A tryptophan at the very end of the chain marks one edge of this site on the target, a Cupin 2 conserved barrel domain-containing protein from unclassified Chloroflexota. The binder is an 81-residue minibinder. All structures here are computed models, and all outcomes are predictions rather than measurements.

Target: MPGLMKKNLDAPDETMSYPDGSRAQMLALGESFVARSTLLPGWSWDTQVRRYGGGPSCPMTHREYVVSGRIRYVFDDGSEAEAQPGDHLLIPPGHRGAVIGGEPCVLLDW

Starting binder: MKLLLKGTIVFMTEKGEIVKVDFDVYDLSEDNVQIEAEIYLYDEEEDENVFVDSKIFVAPKRDLLGNLEDKIVYNVLKSMR

Backbone model:
Amino acid sequence: MPGLMKKNLDAPDETMSYPDGSRAQMLALGESFVARSTLLPGWSWDTQVRRYGGGPSCPMTHREYVVSGRIRYVFDDGSEAEAQPGDHLLIPPGHRGAVIGGEPCVLLDW
Amino acid sequence: MKLLLKGTIVFMTEKGEIVKVDFDVYDLSEDNVQIEAEIYLYDEEEDENVFVDSKIFVAPKRDLLGNLEDKIVYNVLKSMR
Repeated sequence: MPGLMKKNLDAPDETMSYPDGSRAQMLALGESFVARSTLLPGWSWDTQVRRYGGGPSCPMTHREYVVSGRIRYVFDDGSEAEAQPGDHLLIPPGHRGAVIGGEPCVLLDW
Repeated sequence: MKLLLKGTIVFMTEKGEIVKVDFDVYDLSEDNVQIEAEIYLYDEEEDENVFVDSKIFVAPKRDLLGNLEDKIVYNVLKSMR
């Protein structure tokens, strides 16, 4: 049986970015997977994803935890929800995020 | 195979390349899905996405509940190295 496996998101296995400098750092540990997104003020699905050929909204389910900052989600049905530090979210398909306020939004995804 | 989900992911590499991934997710078995991904790079001069590769990989079906997007990005980034 494998022993302790330890990795740190500050030394990620892979990093993706957005044109505004926002990024996601990703780690795999065995079958486990985690990512940390740092989304800068002004980041939105519309400006960073849809503009470059992404769809009108994200088609996937996300499990997220808000570490810091605030983010608003708008759903295909027109409903909205805001999230703040400490919130644990199960986000259904058909969502578009936008960072609120002047602080970066830091999220964990798994 | 039955198509469960399709979508598009857009991200940027550390080198500044804008990548678009069109993907289809198929029901492979009780425990797994198969992802078929078409990978494009954005060509700034032509203002268009240019096909560069396609990949097929398998993931646990539980990933539909939260981390499939990140795993698709992860696998695409690895394949580009």

Initially, the binder's first strand runs along target M16 to P19 and past V49 and Y52. Its second helix lies across target M16, M26, F33 and M60.

## Variant 1

With I9M+L65N+N67G+Y74F, this binder is predicted to grip the target about the same as the start. Binder N65 makes a backbone hydrogen bond to target R63, and loop residue G67 trades packing against target W110 for a backbone bond. On helix 2, F74 keeps most of the tyrosine's neighbours. The start remains the running best.

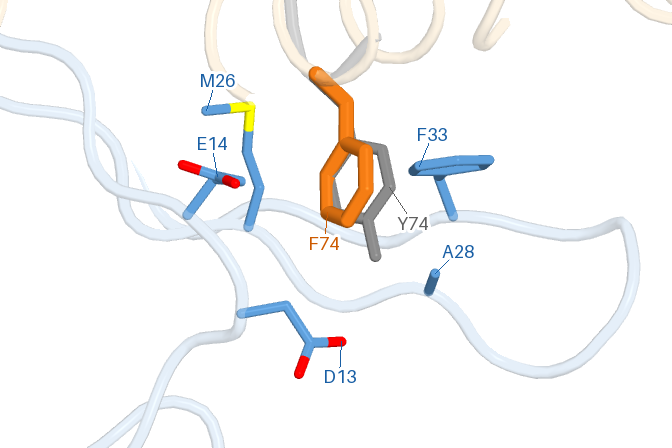
Y74F, with the old side chain gray, the new one orange, and target D13, E14, M26, A28 and F33 blue. The close-ups each come from a single predicted structure, whose polar contacts are dashed; some don't hold up in repeat predictions, and the text doesn't count them.

## Variant 2

Against the target, the L5Q+V10Y variant is predicted to perform worse than the running best. On strand 1, Q5 gains a hydrogen bond to the target P59 backbone. Y10 loses valine's contact with target V49 and reaches G53 and G54, while binder T8 and I18 lose their packing. The ring may be crowding its neighbours.

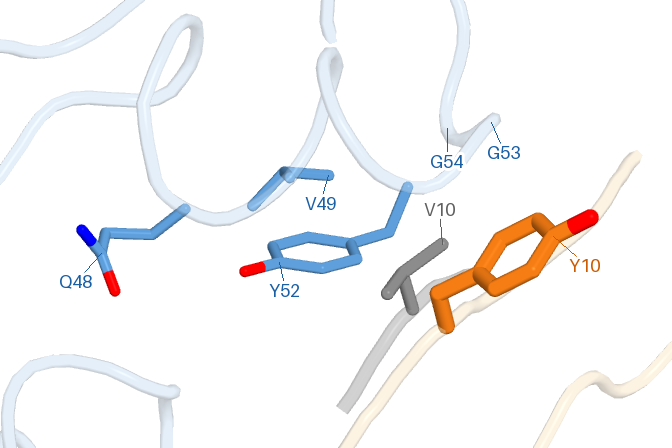
V10Y beside target V49, Y52, G53 and G54.

## Variant 3

For V10W+E14Y+G66Y+K71F, the predicted affinity declines sharply. Binder W10 leaves target V49 for Y18 and P19, and binder T8 and I18 again disengage, suggesting too much bulk. However, binder Y14 also loses target T15, and Y66 puts a ring against target T61, R63 and L90, so the blame may be shared.

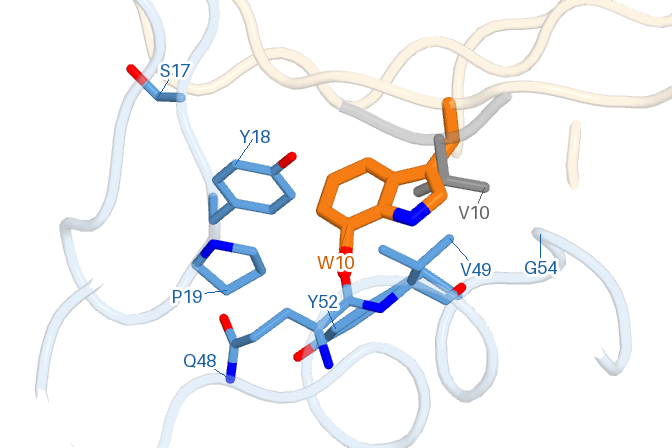
V10W among target Y18, P19, V49 and Y52.

## Variant 4

With K6R+N67I+E69I+V73A, the modelled grip is about the same. Binder I67 extends its contact from target W110 to F33 and D109. On helix 2, I69 gives up the hydrogen bond to target H62, and the small A73 loses M26 and only grazes M16. Gains and losses may cancel.

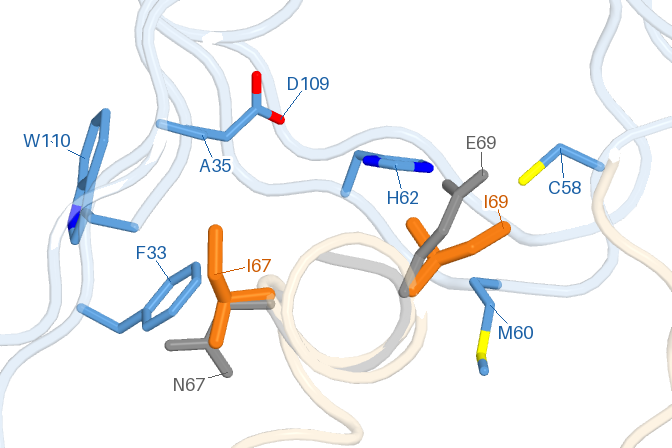
E69I and N67I near target F33, M60, H62, D109 and W110.

## Variant 5

The L5M+F11L+F23V+E69N variant is expected to perform worse than the running best. Binder M5 settles against target M60, but shortening F23 on strand 2 removes its contact with that methionine. Binder N69 stays beside target H62 without the hydrogen bond, and L11 still meets target M16. Losing aromatic surface against the methionines is a plausible cost.

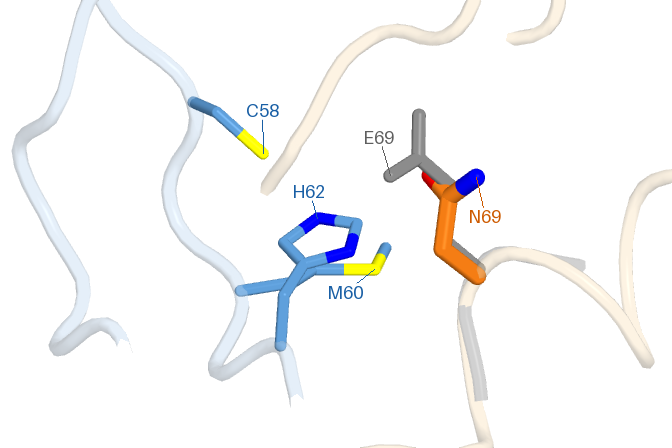
E69N beside target C58, M60 and H62.

## Variant 6

For F11I+E14N, the computed affinity declines. On strand 1, I11 still touches target M16, while the binder's loop residue N14 loses target T15. A flat ring may cover methionine better than a branched chain does, though the two mutations are not separated here.

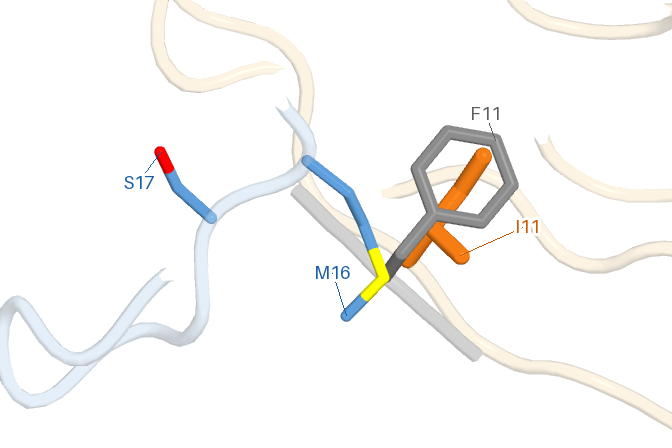
F11I next to target M16 and S17.

## Variant 7

With T13N+D70K, this binder is predicted to grip the target better. Binder D70, on helix 2, touches target F33 but holds a negative charge near target D109. Lysine turns that repulsion into a salt bridge and lays its long chain against target M16, A24, M26, F33 and A35. Binder N13 only brushes target S17, so K70 is the likelier cause, though it is not tested alone. Both mutations carry forward.

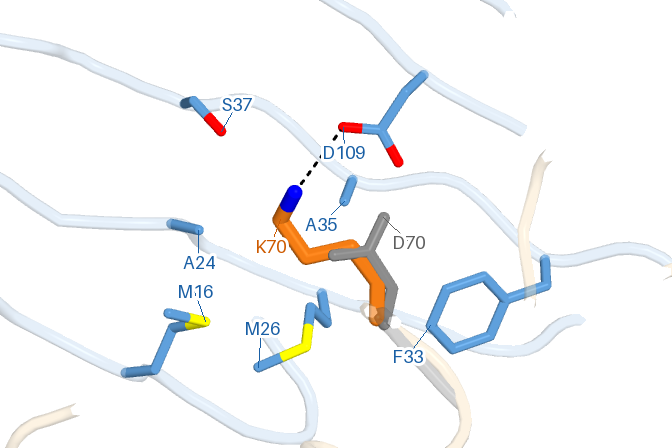
D70K among target M16, A24, M26, F33, A35 and D109.

## Variant 8

The M12W+L64M variant is predicted to perform on par with the running best. Binder W12 keeps the backbone hydrogen bond to target S17 and exchanges Y18 for Y52, while binder T8, V10 and I18 lose contacts. M64, on helix 1, stays peripheral. The larger ring seems to redistribute packing without adding much.

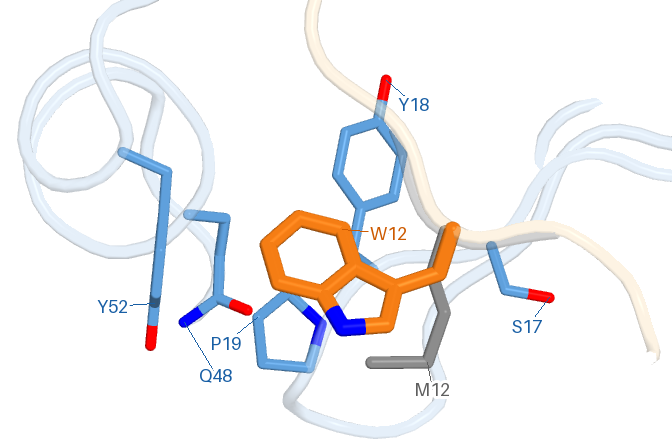
M12W near target S17, Y18, P19 and Y52.

## Variant 9

For N49Y+L65D, the predicted affinity improves. On strand 4, N49 hardly reaches target Y52, whereas the longer tyrosine hydrogen-bonds to its backbone. On helix 1, D65 replaces glancing contacts with a backbone bond to target R63. Binder R62 also regains a salt bridge to target E31 that was lost in variant 7. Either mutation could be responsible, and both are kept.

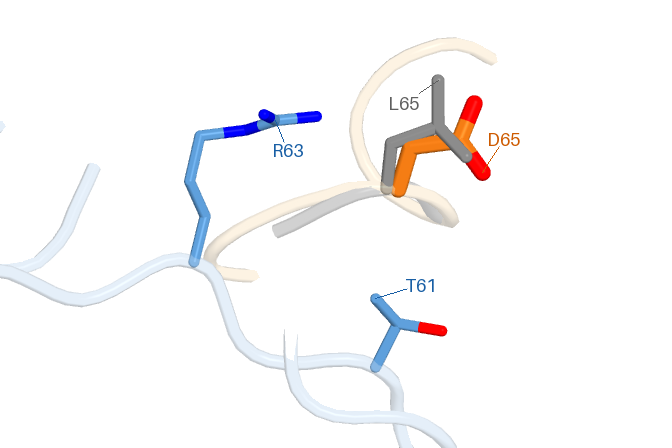
L65D beside target T61 and R63.

## Variant 10

With D65Y+E69L+L77F+R81K, the expected grip is about the same. On helix 2, F77 adds target T15 and M26 to leucine's contacts, while L69 loses target H62. Binder K81 preserves the salt bridge to target E14. Binder Y65 keeps the bond to target R63, as one might expect of a backbone interaction.

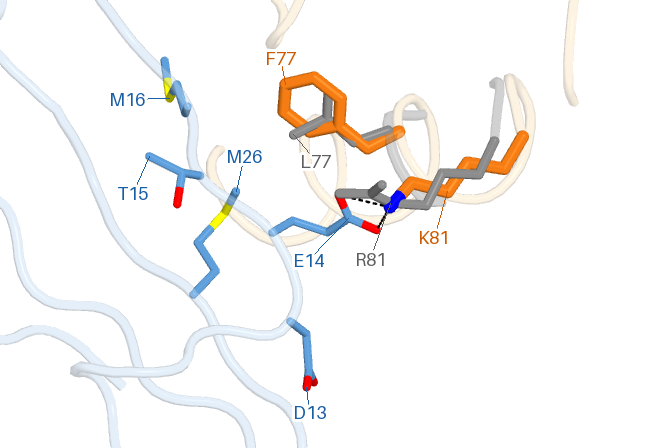
L77F and R81K near target E14, T15, M16 and M26.

## Variant 11

In the models, E14S+E69S performs on par with the running best. Binder S14 drops a faint contact with target T15, and S69 keeps target M60 but leaves H62. Neither binder glutamate looks essential, which points toward F11I as the trouble in variant 6.

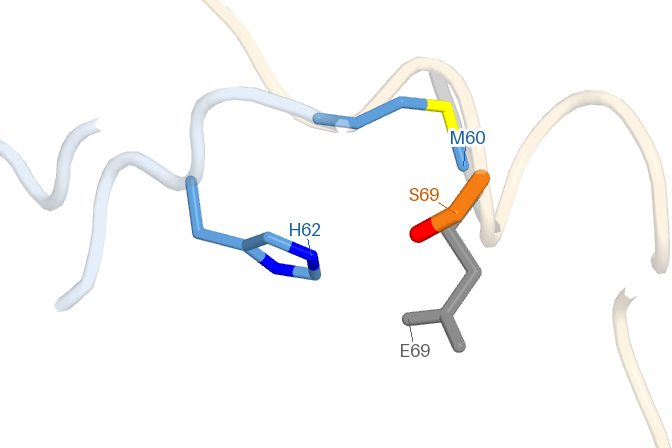
E69S beside target M60 and H62.

## Variant 12

For F11M+N13V+E14A+V73I, the modelled affinity declines. Binder M11 still meets target M16, I73 still meets M16 and M26, and binder positions 13 and 14 lose only marginal contacts. Elsewhere, gains and losses are mixed. The contacts don't explain this result well, though a poorer fit around target M16 is possible.

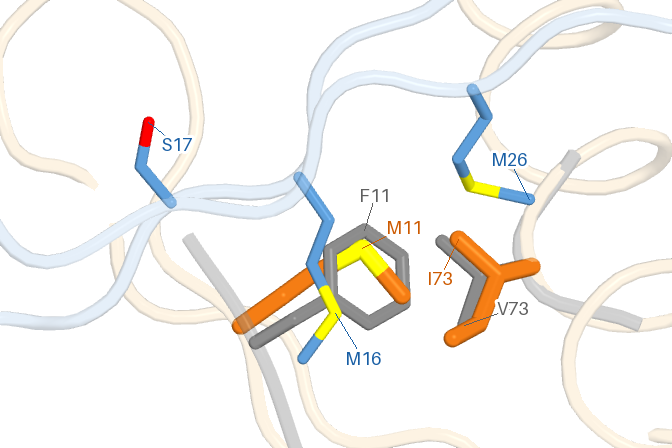
V73I and F11M around target M16, S17 and M26.

## Variant 13

With V25I+V58T+D65L+N67G, this binder is predicted to grip better. Binder G67 sheds asparagine's side-chain contacts with target F33, D109 and W110 but retains the backbone bond to W110. Binder L65 still bonds to target R63, I25 grazes M60, and T58 makes no lasting contact. Glycine may relax the loop, but N67G brought no net gain with its partners in variant 1, so the cause is uncertain. All four mutations carry forward.

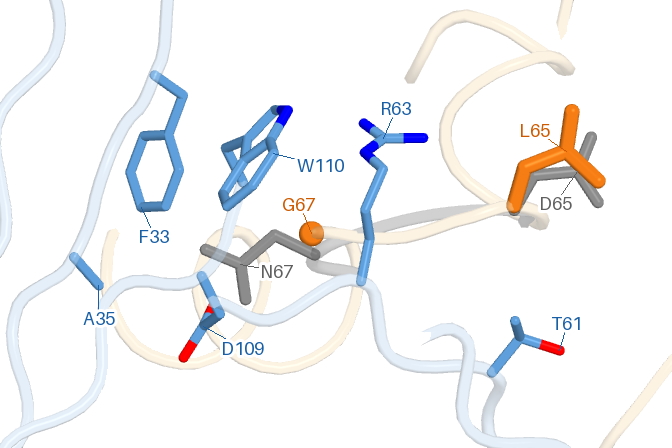
N67G and D65L near target F33, R63, D109 and W110.

## Variant 14

The R62K+K70Y variant is expected to match the running best. The salt bridges to target E31 and D109 both disappear. Binder Y70, however, covers the same hydrophobic patch as lysine and hydrogen-bonds to target S37. Filling this patch without a negative charge may matter more than the salt bridge itself. The running best keeps K70.

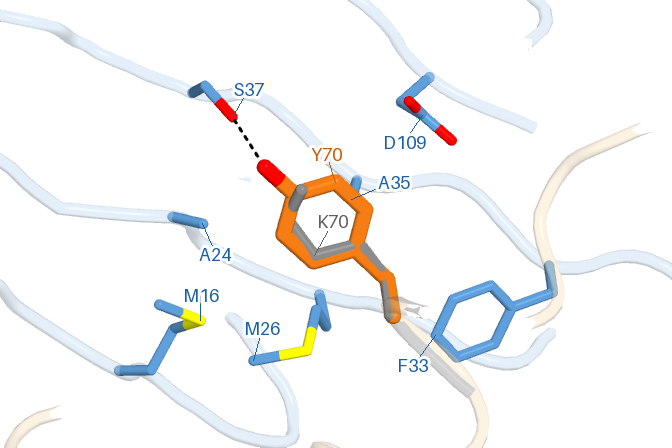
K70Y among target M16, M26, F33, S37 and D109.

## Variant 15

For L5K+Y74F, the predicted affinity holds steady. Binder F74 loses the hydrogen bond to target D13 but retains all the ring's packing, so the hydroxyl appears dispensable, consistent with variant 1. Binder K5 swaps packing against target P59 and M60 for a bond to the P59 backbone.

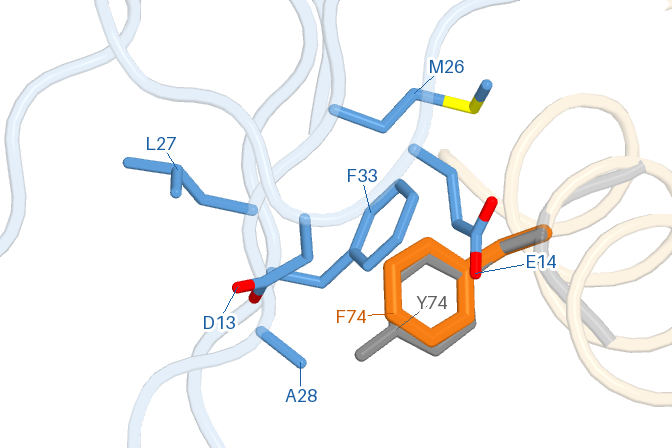
Y74F against target D13, E14, M26, A28 and F33.

## Variant 16

With E14G+I25E+K71R+Y74I, the computed grip is worse. Binder I74 loses target D13 and A28, which phenylalanine still reaches, and R71 leaves target F33 to bond with the E31 backbone. Binder G14 and E25 make no stable contacts. Thinner packing along helix 2 is a reasonable explanation.

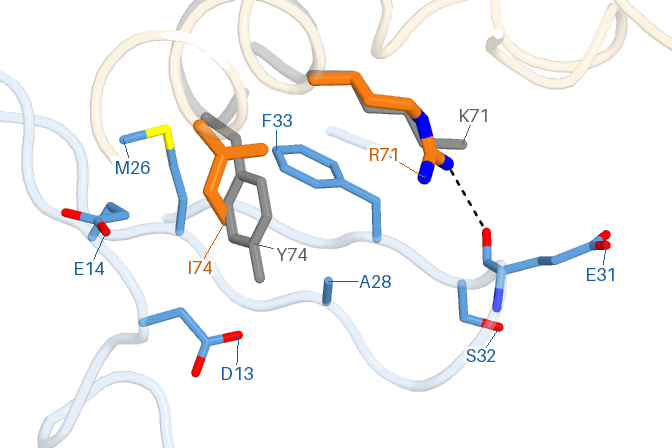
Y74I and K71R near target D13, M26, A28, E31 and F33.

## Variant 17

The G7F+V73L variant is predicted to perform worse than the running best. On strand 1, F7 gains packing against target W45, P59 and M60, but binder F23 loses M60. On helix 2, L73 loses target M26 and K70 loses M16. The added bulk may displace contacts that already fit.

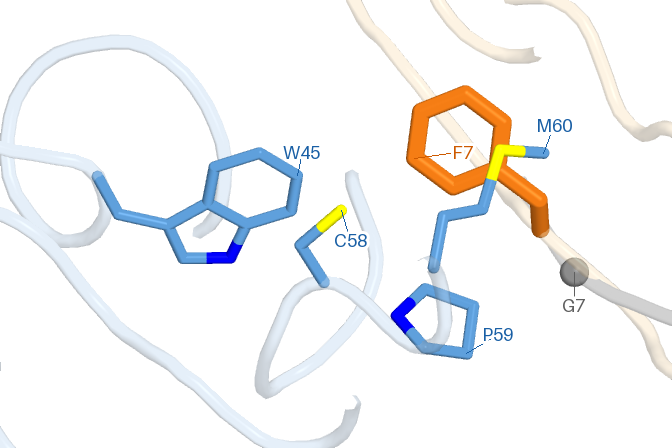
G7F beside target W45, C58, P59 and M60.

## What this target wants

The best design overall is variant 13, predicted to bind far better than the start, with a confidently modelled interface. It carries T13N+V25I+N49Y+V58T+N67G+D70K, with position 65 back at leucine.

Final binder: MKLLLKGTIVFMNEKGEIVKVDFDIYDLSEDNVQIEAEIYLYDEEEDEYVFVDSKIFTAPKRDLLGGLEKKIVYNVLKSMR

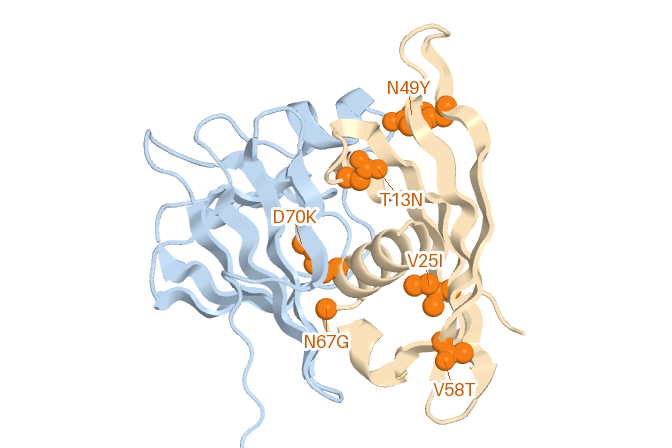
The final complex, with the target pale blue, the binder pale orange and side chains that differ from the start as orange spheres.

The predictions favor a helix that covers target M16, M26 and F33. Binder position 70 suits a long side chain with a polar tip, either lysine pairing with target D109 or tyrosine reaching S37, and an acid there is best avoided. Position 74 suits an aromatic ring. Position 73 is best kept small: alanine appears tolerated, while isoleucine and leucine occur only in variants predicted to be weaker.

On the binder's sheet, the models favor valine at 10, phenylalanines at 11 and 23 against target M16 and M60, and tyrosine at 49 reaching the target Y52 backbone. Binder positions 12, 65 and 67 supply backbone bonds to target S17, R63 and W110 and accept more than one side chain.

The predictions argue against aromatic bulk at binder positions 7 and 10, and against removing the rings at 11, 23 or 74. Because every variant combines mutations, each of these preferences remains an inference.